# Minibinder mutations against a Hyphomicrobiales response regulator

The target is a two-component response regulator from Hyphomicrobiales, or possibly one domain of it.

Target sequence: MIATESGSAKPKILIVEDEPLISMMLEEMLLDAGCLVAGNAQNLREALPLAEAADFDLAILDLSLGSESSLPVAEVLARRERPFMFASGYGSTSLPVEHRDRIVLDKPFHFTALVKKLELALPGWVPPADL

Starting binder sequence: SRRRREAFFRVLPAFAGELEELIKARFREKEPGLSEEEVDRRAAHFLEHFLQIANYVGEVHPEAMADIDPDSDEQYKELFRRLLDEVFDRYFAR

Co-folded model of the target and the binder:
């Protein structure tokens, strides 16, 4: 059957992650999943302006940014009502009460898990069929 | 091919110790003020993530090994060295 919609736009994802190796891998996985990377911030100074003003459909926030927390970024995104999920490493299961229901992507990242979390966070998005 | 994929996932963990020594050497070169304890810690952390990147490449991008003889462990080691160099270049270019 001929599709009735024009081609769907690729979701634009903001990455907030201080570890370059993790960010590098996440970017590759997002591209393979049919997304675009709207930005890549390694610390609060870079992330807060992007969270405030950048054009994106979803943000992925590592809970820890070195010695800092990404919770200030989450607060901005929540205030702007922008979708986001957390990336959580070993032993990092304690989210504040206001974020306990947020989607969490466990590290180390697995492609199929990322795709499932993206489906949850991006209503109406369908991953490429060959994934 | 299945044989190439099997060799990839066999050789990578077997080569991990050598990869770790290459990583240590690169940290000593790039950050000469680090203590050996810090070099060890940095290299172990880097190796952990590098192995995840390499595993992802082997799983999702089989074209990376399309021209490799599946019976040549040395050709896989050379692939891993090249990948490691690319990851280093991105890591230190920031």
């Amino acid at each position: 059957m001929i599709a009735t919609e024009s081609g769907s736009a690729k979701p634009k994802i903001l990455i907030v992650e201080d570890e370059p190796l993790i960010s590098m891998m996440l970017e590759e996985m997002l591209l393979d999943a049919g997304c675009l990377v709207a930005g890549n911030a390694q610390n609060l100074r870079e992330a807060l302006p992007l969270a405030e003003a950048a054009d994106f459909d979803l943000a992925i926030l590592d809970l820890s940014l070195g010695s800092e927390s990404s919770l200030p970024v989450a607060e901005v995104l929540a205030r702007r009502e922008r979708p986001f999920m957390f990336a959580s490493g070993y032993g990092s299961t304690s989210l504040p009460v206001e974020h306990r229901d947020r989607i969490v992507l466990d590290k180390p990242f697995h492609f199929t898990a990322l795709v499932k979390k993206l489906e949850l966070a991006l209503p109406g998005w369908v991953p490429p069929a060959d994934l | 091919s299945r044989r190439r994929r099997e060799a990839f996932f066999r050789v990578l963990p077997a080569f991990a110790g050598e990869l770790e020594e290459l990583i240590k050497a690169r940290f000593r070169e790039k950050e000469p003020g680090l203590s050996e304890e810090e070099v060890d810690r940095r290299a172990a952390h880097f190796l952990e993530h590098f192995l995840q990147i390499a595993n992802y490449v082997g799983e999702v991008h089989p074209e990376a090994m399309a021209d490799i003889d599946p019976d040549s462990d040395e050709q896989y080691k050379e692939l891993f060295r090249r990948l490691l160099d690319e990851v280093f270049d991105r890591y230190f270019a920031r």

All structures and binding effects described here, however plausible, are computed rather than measured.

## His45Arg, Gln52Gly, Tyr56Asn and Tyr91Trp

With the starting binder as the reference, what do these four mutations do together?

They are predicted to weaken binding greatly and are discarded. In the reference, His45 hydrogen-bonds to target Glu19, Gln52 touches target Met25, and Tyr91 covers target Pro20 and Leu21. Binder Tyr56 lies against the target's Met25, Met29 and Phe111 and hydrogen-bonds to its Asp32. Losing that ring may be costly, but the variant cannot be placed reliably, and no single mutation can be blamed.

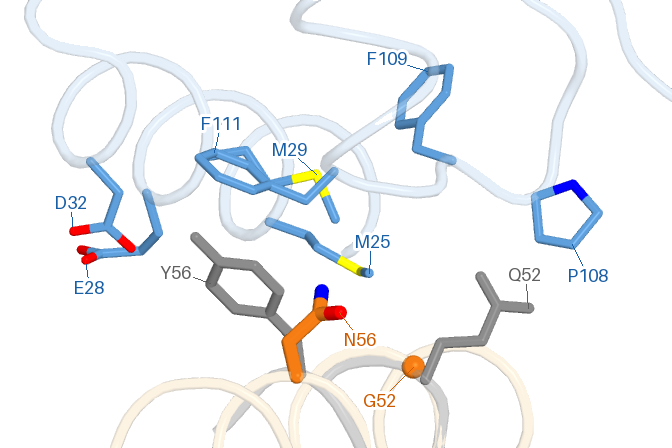
Tyr56Asn and Gln52Gly are overlaid on the reference pose, with old side chains gray, new ones orange, and target residues, including Met25, Met29, Asp32 and Phe111, blue. Only one of the repeated predictions is pictured each time, with dashes for its possible hydrogen bonds; a bond that most other predictions lack is treated as absent in the text.

## Phe46Asn, Glu48Met, His61Arg and Tyr91His

How does the binder fare with this set instead?

It underperforms badly in silico, so the reference stands. Originally, Phe46 and Tyr91 both meet target Leu21, His61 hydrogen-bonds to target Asp32, and Glu48 has no lasting partner. More polar side chains around the target leucine plausibly suit it poorly, though the modelled complex is too uncertain to show this.

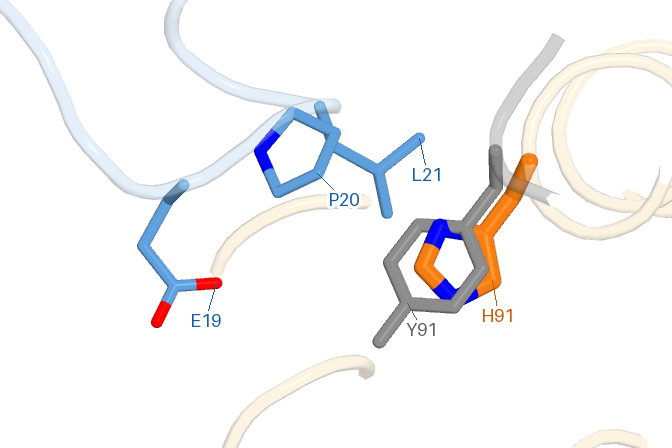
Tyr91His is shown with target Glu19, Pro20 and Leu21.

## Tyr91Leu

What happens when leucine alone replaces this tyrosine in the binder's third helix?

The mutation is expected to reduce affinity and is dropped. Leucine keeps the contact with target Pro20 but loses the one with Leu21. Hydrophobic character alone seems insufficient, perhaps because it takes a longer, broader side chain to span both residues.

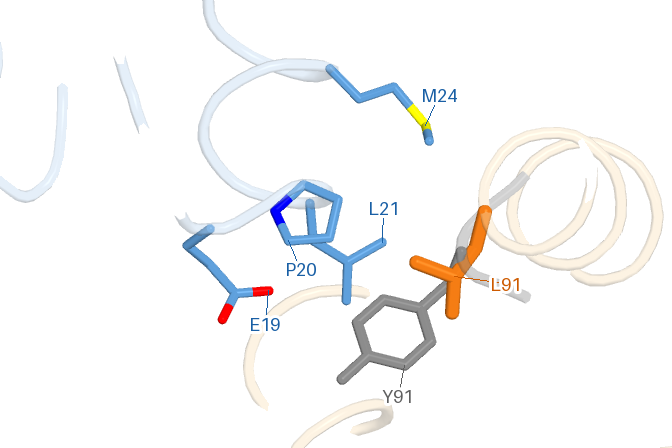
Tyr91Leu appears beside target Glu19, Pro20, Leu21 and Met24.

## His49Gln, Tyr76Phe, Asp89Arg and Phe92Val

What comes of one mutation in the binder's second helix and three in its third?

The combination is predicted to strengthen binding and becomes the reference. Like histidine, Gln49 rests against target Leu21 and Ile22, but it also touches and hydrogen-bonds to Glu19, whose carboxylate is a natural partner for an amide. Binder Tyr56 gains contact with target Glu28, including a hydrogen bond to its backbone. The other mutated positions make no steady target contact, so Gln49 is the most visible explanation, although its effect is not isolated.

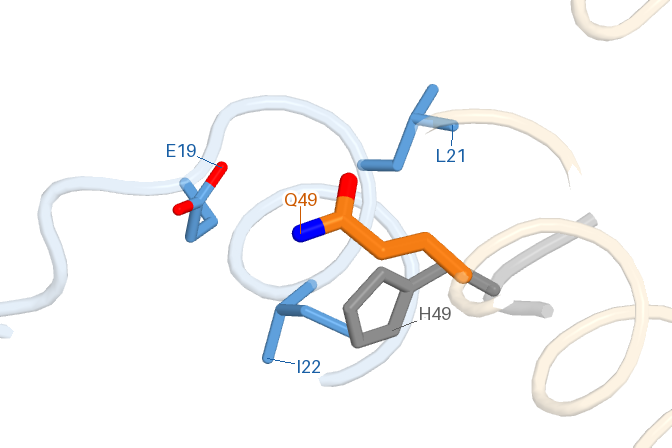
His49Gln is drawn with target Glu19, Leu21 and Ile22.

## Gln49Val

How does valine compare with the newly installed glutamine?

It is computed to be strongly unfavorable, and glutamine stays. Valine still meets target Leu21 and Ile22 but loses Glu19 entirely, while binder Tyr56 loses its bond to the target backbone. Valine is short and branches at its beta carbon, which may both limit its reach and fit this helix poorly.

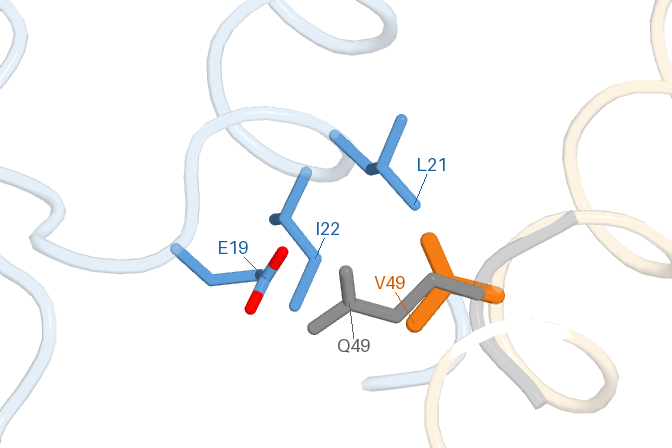
Gln49Val is shown near target Glu19, Leu21 and Ile22.

## Gln49Leu

What about leucine at the same binder position?

Predicted binding is essentially unchanged, and the reference keeps glutamine. Leucine touches target Glu19, Leu21 and Ile22 without hydrogen-bonding to Glu19. Binder Tyr56 also gives up target Met25 and the bond to the Glu28 backbone. Neither hydrogen bond appears indispensable, which suggests that shape matters more than polarity at position 49.

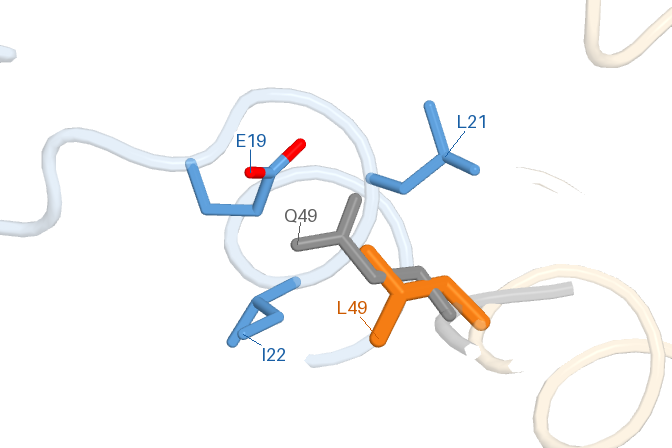
Gln49Leu appears with target Glu19, Leu21 and Ile22.

## Gln49Ile and Arg90Ser

What if the binder takes isoleucine there, along with serine at position 90?

This pair is predicted to diminish binding sharply and is set aside. Isoleucine contacts target Glu19, Leu21 and Ile22, without the hydrogen bond. Whereas Arg90 lies along target Met24 and forms a salt bridge with Glu28, serine only grazes Leu21.

The binder shifts, gaining contacts with target Ile22, Phe109 and His110, while its His45, Phe46 and Ile53 lose target Glu19, Leu21 and Met25, respectively. Beta branching, the missing arginine or both could be responsible.

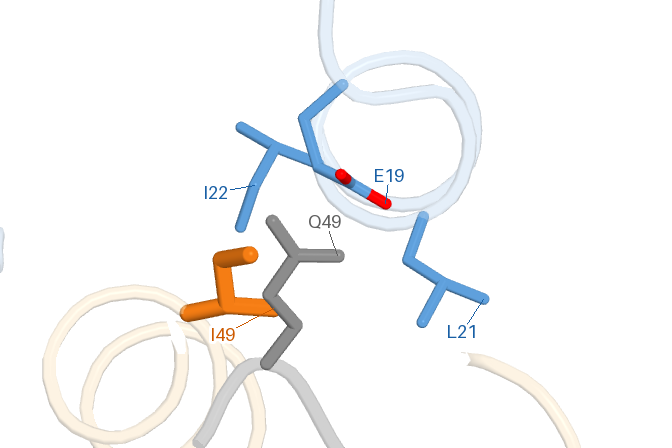
Gln49Ile is pictured with target Glu19, Leu21 and Ile22.

## Ile53Trp

How does a much larger side chain at position 53 of the binder's second helix fare?

Tryptophan is expected to reduce affinity, so isoleucine remains. Isoleucine sits against target Leu21 and Met25. Tryptophan keeps Met25 but trades Leu21 for Glu28, to which it hydrogen-bonds, and binder Tyr56 loses its own contact with Met25. The new polar bond apparently fails to repay the disturbed hydrophobic fit.

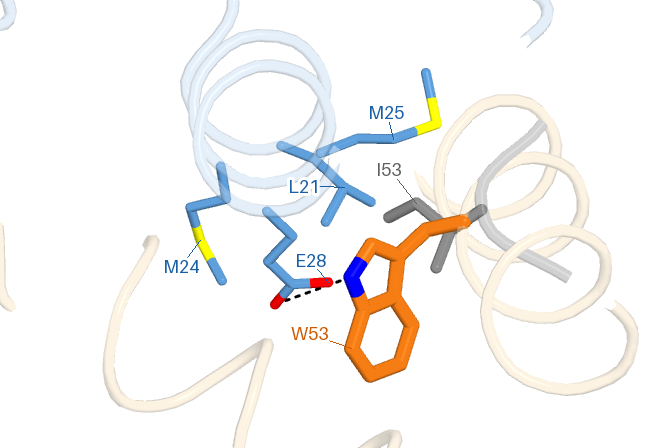
Ile53Trp is shown among target Leu21, Met24, Met25 and Glu28.

## Arg5Lys and Phe88Trp

What follows from these conservative mutations in the binder's first and third helices?

Together they are predicted to boost binding, and both enter the reference. Neither position contacts the target steadily before or after, and binder Tyr56 actually loses its contacts with target Met25 and Glu28. The contacts do not explain the gain; an effect on the binder's own fold is one possibility.

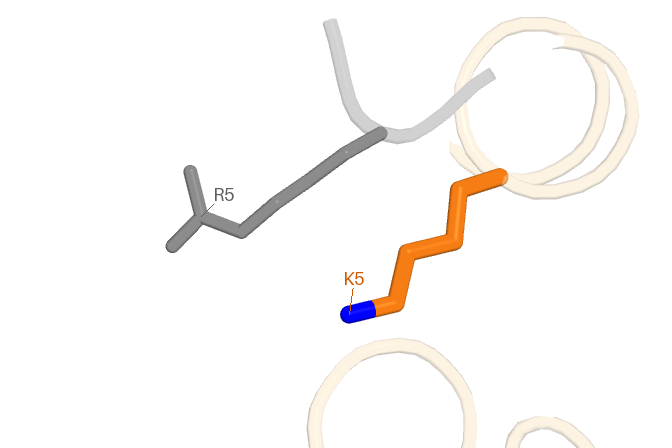
Arg5Lys is shown with no target residue near enough to draw.

## Leu47Asn

What does replacing this leucine in the binder's second helix with a polar residue do?

The variant outperforms the reference in silico and takes its place. Neither side chain has a lasting target contact, but binder Tyr56 regains target Met25 and Glu28, including the backbone hydrogen bond. The benefit is presumably indirect, though these Tyr56 contacts track outcomes too loosely to settle the cause.

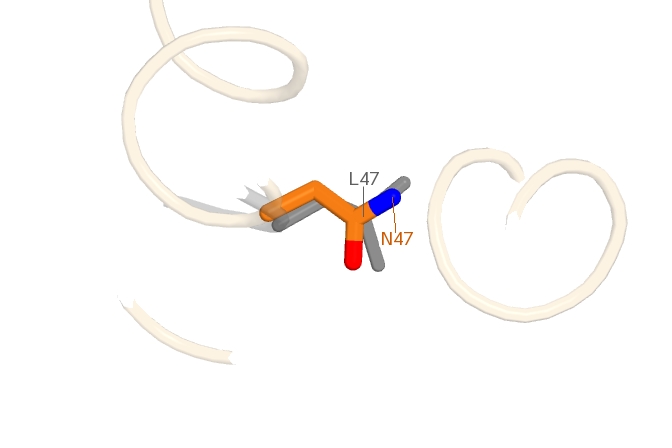
Leu47Asn appears without target residues, as none lies close by.

## Lys5Arg and Asp67Gly

What happens if binder position 5 reverts to arginine while a loop aspartate becomes glycine?

The pair is computed to be roughly neutral and is not adopted. Neither site engages the target steadily in either form. This hints that Phe88Trp mattered more than Arg5Lys earlier, although the loop mutation could mask an effect of the reversal.

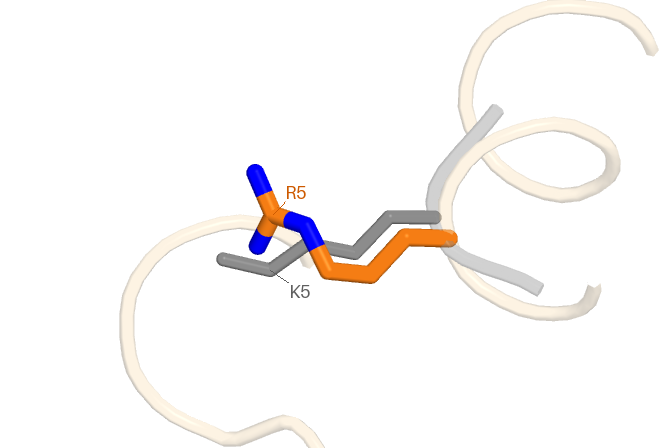
Lys5Arg is pictured with no target residue in drawing range.

## Gln49Gly

How does the binder respond to having no side chain at position 49?

Glycine is predicted to weaken binding and is rejected. It loses target Glu19 and Ile22 and merely brushes Leu21. Binder Tyr56 loses target Met25 and its backbone bond, and binder Val60 parts from target Phe111. Still, the penalty is milder than valine's against an earlier reference, suggesting that an ill-shaped side chain can cost more than a gap.

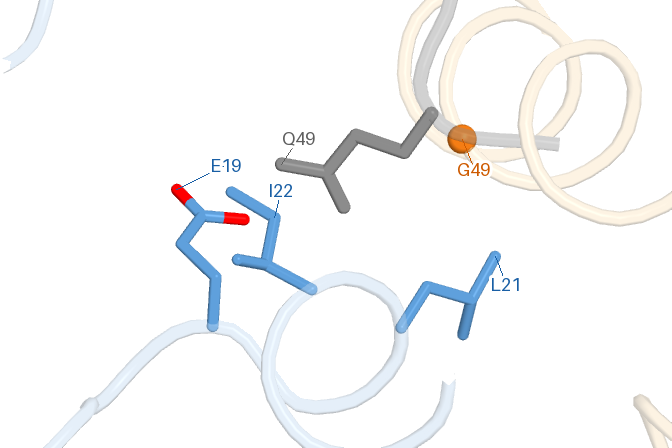
Gln49Gly is drawn beside target Glu19, Leu21 and Ile22.

## Tyr91Gln

What is the effect of glutamine at binder position 91?

It is expected to reduce affinity severely, so tyrosine is retained. The ring covers target Pro20 and Leu21, whereas the variant has no dependable bound arrangement. A flexible polar amide is probably a poor match for this nonpolar patch, consistent with the smaller penalty for leucine.

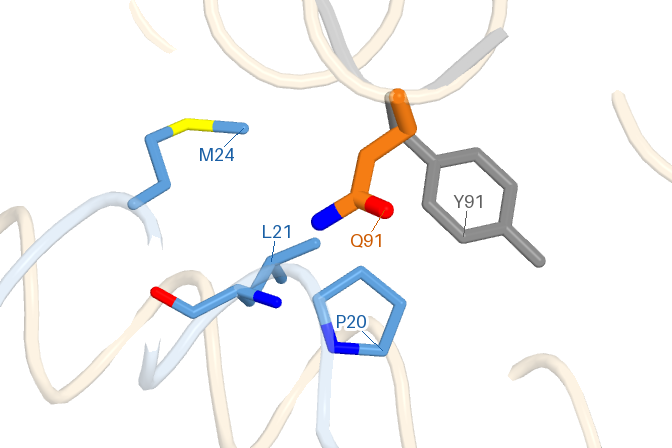
Tyr91Gln is overlaid on the reference pose near target Pro20, Leu21 and Met24.

## Phe50Leu and Glu59Ile

How do these two mutations in the binder's second helix play out?

They are computed to be highly unfavorable and are not kept. In the reference, Phe50 only skims target Leu21, and Glu59 only skims target His110 and Thr112. The variant's placement is uncertain, and such slight contacts do not explain the loss. Phenylalanine might support the binder's fold, or glutamate might suit an exposed site.

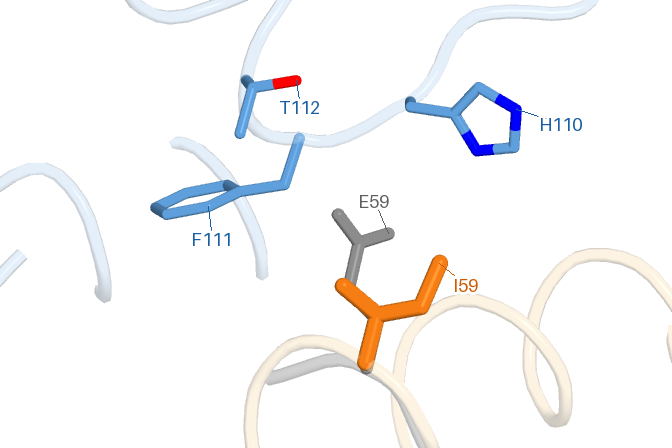
Glu59Ile is laid onto the reference pose beside target His110, Phe111 and Thr112.

## Gln49Ala and His61Asn

What results from shortening both of these binder side chains?

The variant underperforms by a wide margin in silico, leaving the reference unchanged. Alanine cannot reproduce glutamine's hydrogen bond or likely its reach to target Glu19, and asparagine may miss the bond that loop residue His61 makes to target Asp32. Both sites could loosen at once, but no trustworthy structure confirms it.

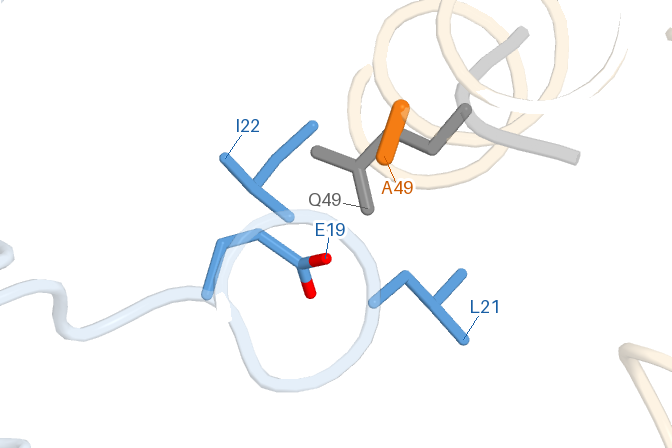
Gln49Ala is shown with target Glu19, Leu21 and Ile22.

## Phe46Trp, Gln49Lys, Val87Leu and Tyr91Trp

What if these four binder side chains all grow?

The set is predicted to diminish binding greatly and is abandoned. The original residues all converge on target Leu21, so larger replacements may crowd one another. Lysine could in principle pair with target Glu19, but the variant's geometry is unresolved and the individual effects cannot be separated.

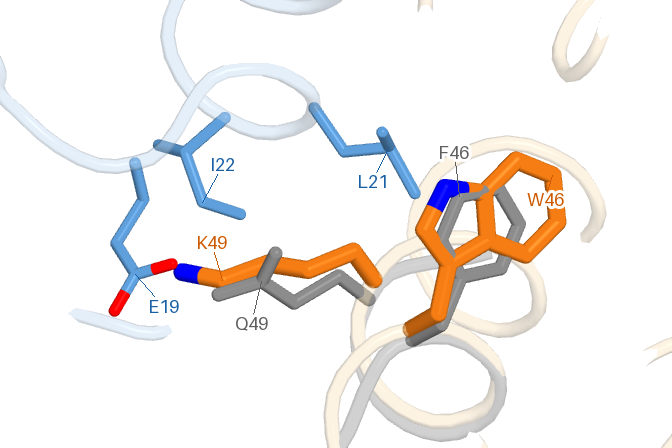
Gln49Lys and Phe46Trp are superimposed on the reference pose with target Glu19, Leu21 and Ile22.

## Gln52Val, Ile53Trp, Tyr56Val and Val60Met

How does the binder fare with these hydrophobic replacements along its second helix?

They are expected to reduce affinity drastically, and the reference holds. The original side chains together cover target Leu21, Met25, Met29, Pro108 and Phe111, with Tyr56 also bonding to target Asp32 and the Glu28 backbone. No reliable complex emerges for the variant. Valine lacks tyrosine's ring and hydroxyl, and Ile53Trp is unfavorable alone, so several penalties may combine.

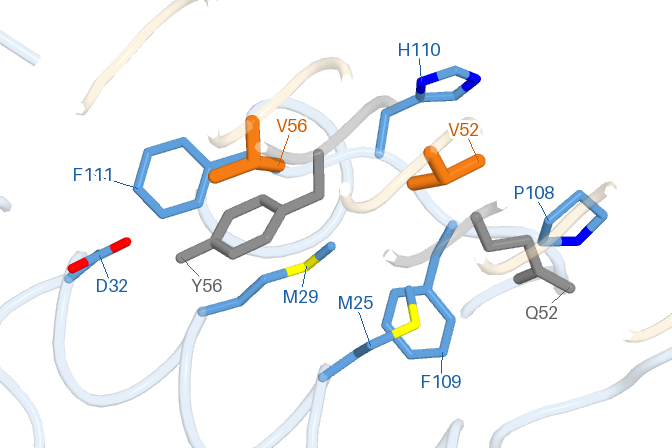
Tyr56Val and Gln52Val appear with target residues including Met25, Met29, Asp32, Pro108 and Phe111.

## The resulting binder and what the target asks of it

The best design overall is the reference established by Leu47Asn, which also carries Arg5Lys, His49Gln, Tyr76Phe, Phe88Trp, Asp89Arg and Phe92Val. It is predicted to bind far more strongly than the starting binder, with a confidently modelled interface.

Final binder sequence: SRRRKEAFFRVLPAFAGELEELIKARFREKEPGLSEEEVDRRAAHFNEQFLQIANYVGEVHPEAMADIDPDSDEQFKELFRRLLDEVWRRYVAR

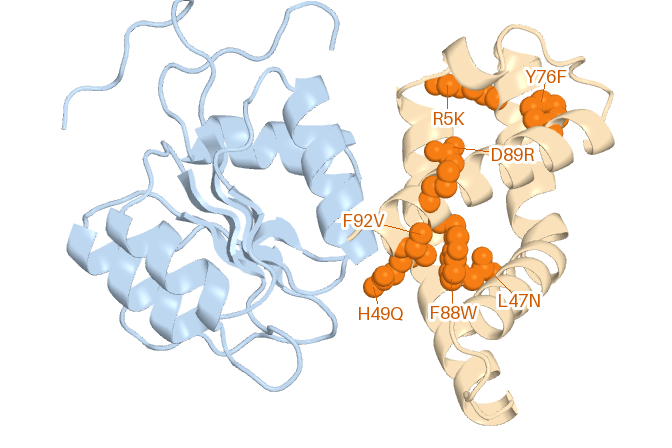
The final complex shows the target in pale blue and the binder in pale orange, with side chains that differ from the start as orange spheres.

The predictions favor closely fitted hydrophobic cover for the target's Pro20, Leu21, Met25, Met29 and Phe111. The binder supplies it with aromatic Phe46, Tyr56 and Tyr91 and compact Ile53, Val60 and Val87, helped by Gln52. Polar partners meet the nearby acidic residues: binder His45 and Gln49 for target Glu19, binder Arg90 for target Glu28, and binder Tyr56 and His61 for target Asp32. Binder Arg94 adds a hydrogen bond to target Gln42.

Single mutations give the clearest guidance, favoring glutamine or leucine at binder position 49, isoleucine at 53, tyrosine at 91 and, without direct contact, asparagine at 47. The predictions argue against valine or glycine at 49, tryptophan at 53, and leucine or glutamine at 91. They also disfavor every variant that replaces several contacting residues at once, while each computed gain leaves most of the binding face intact.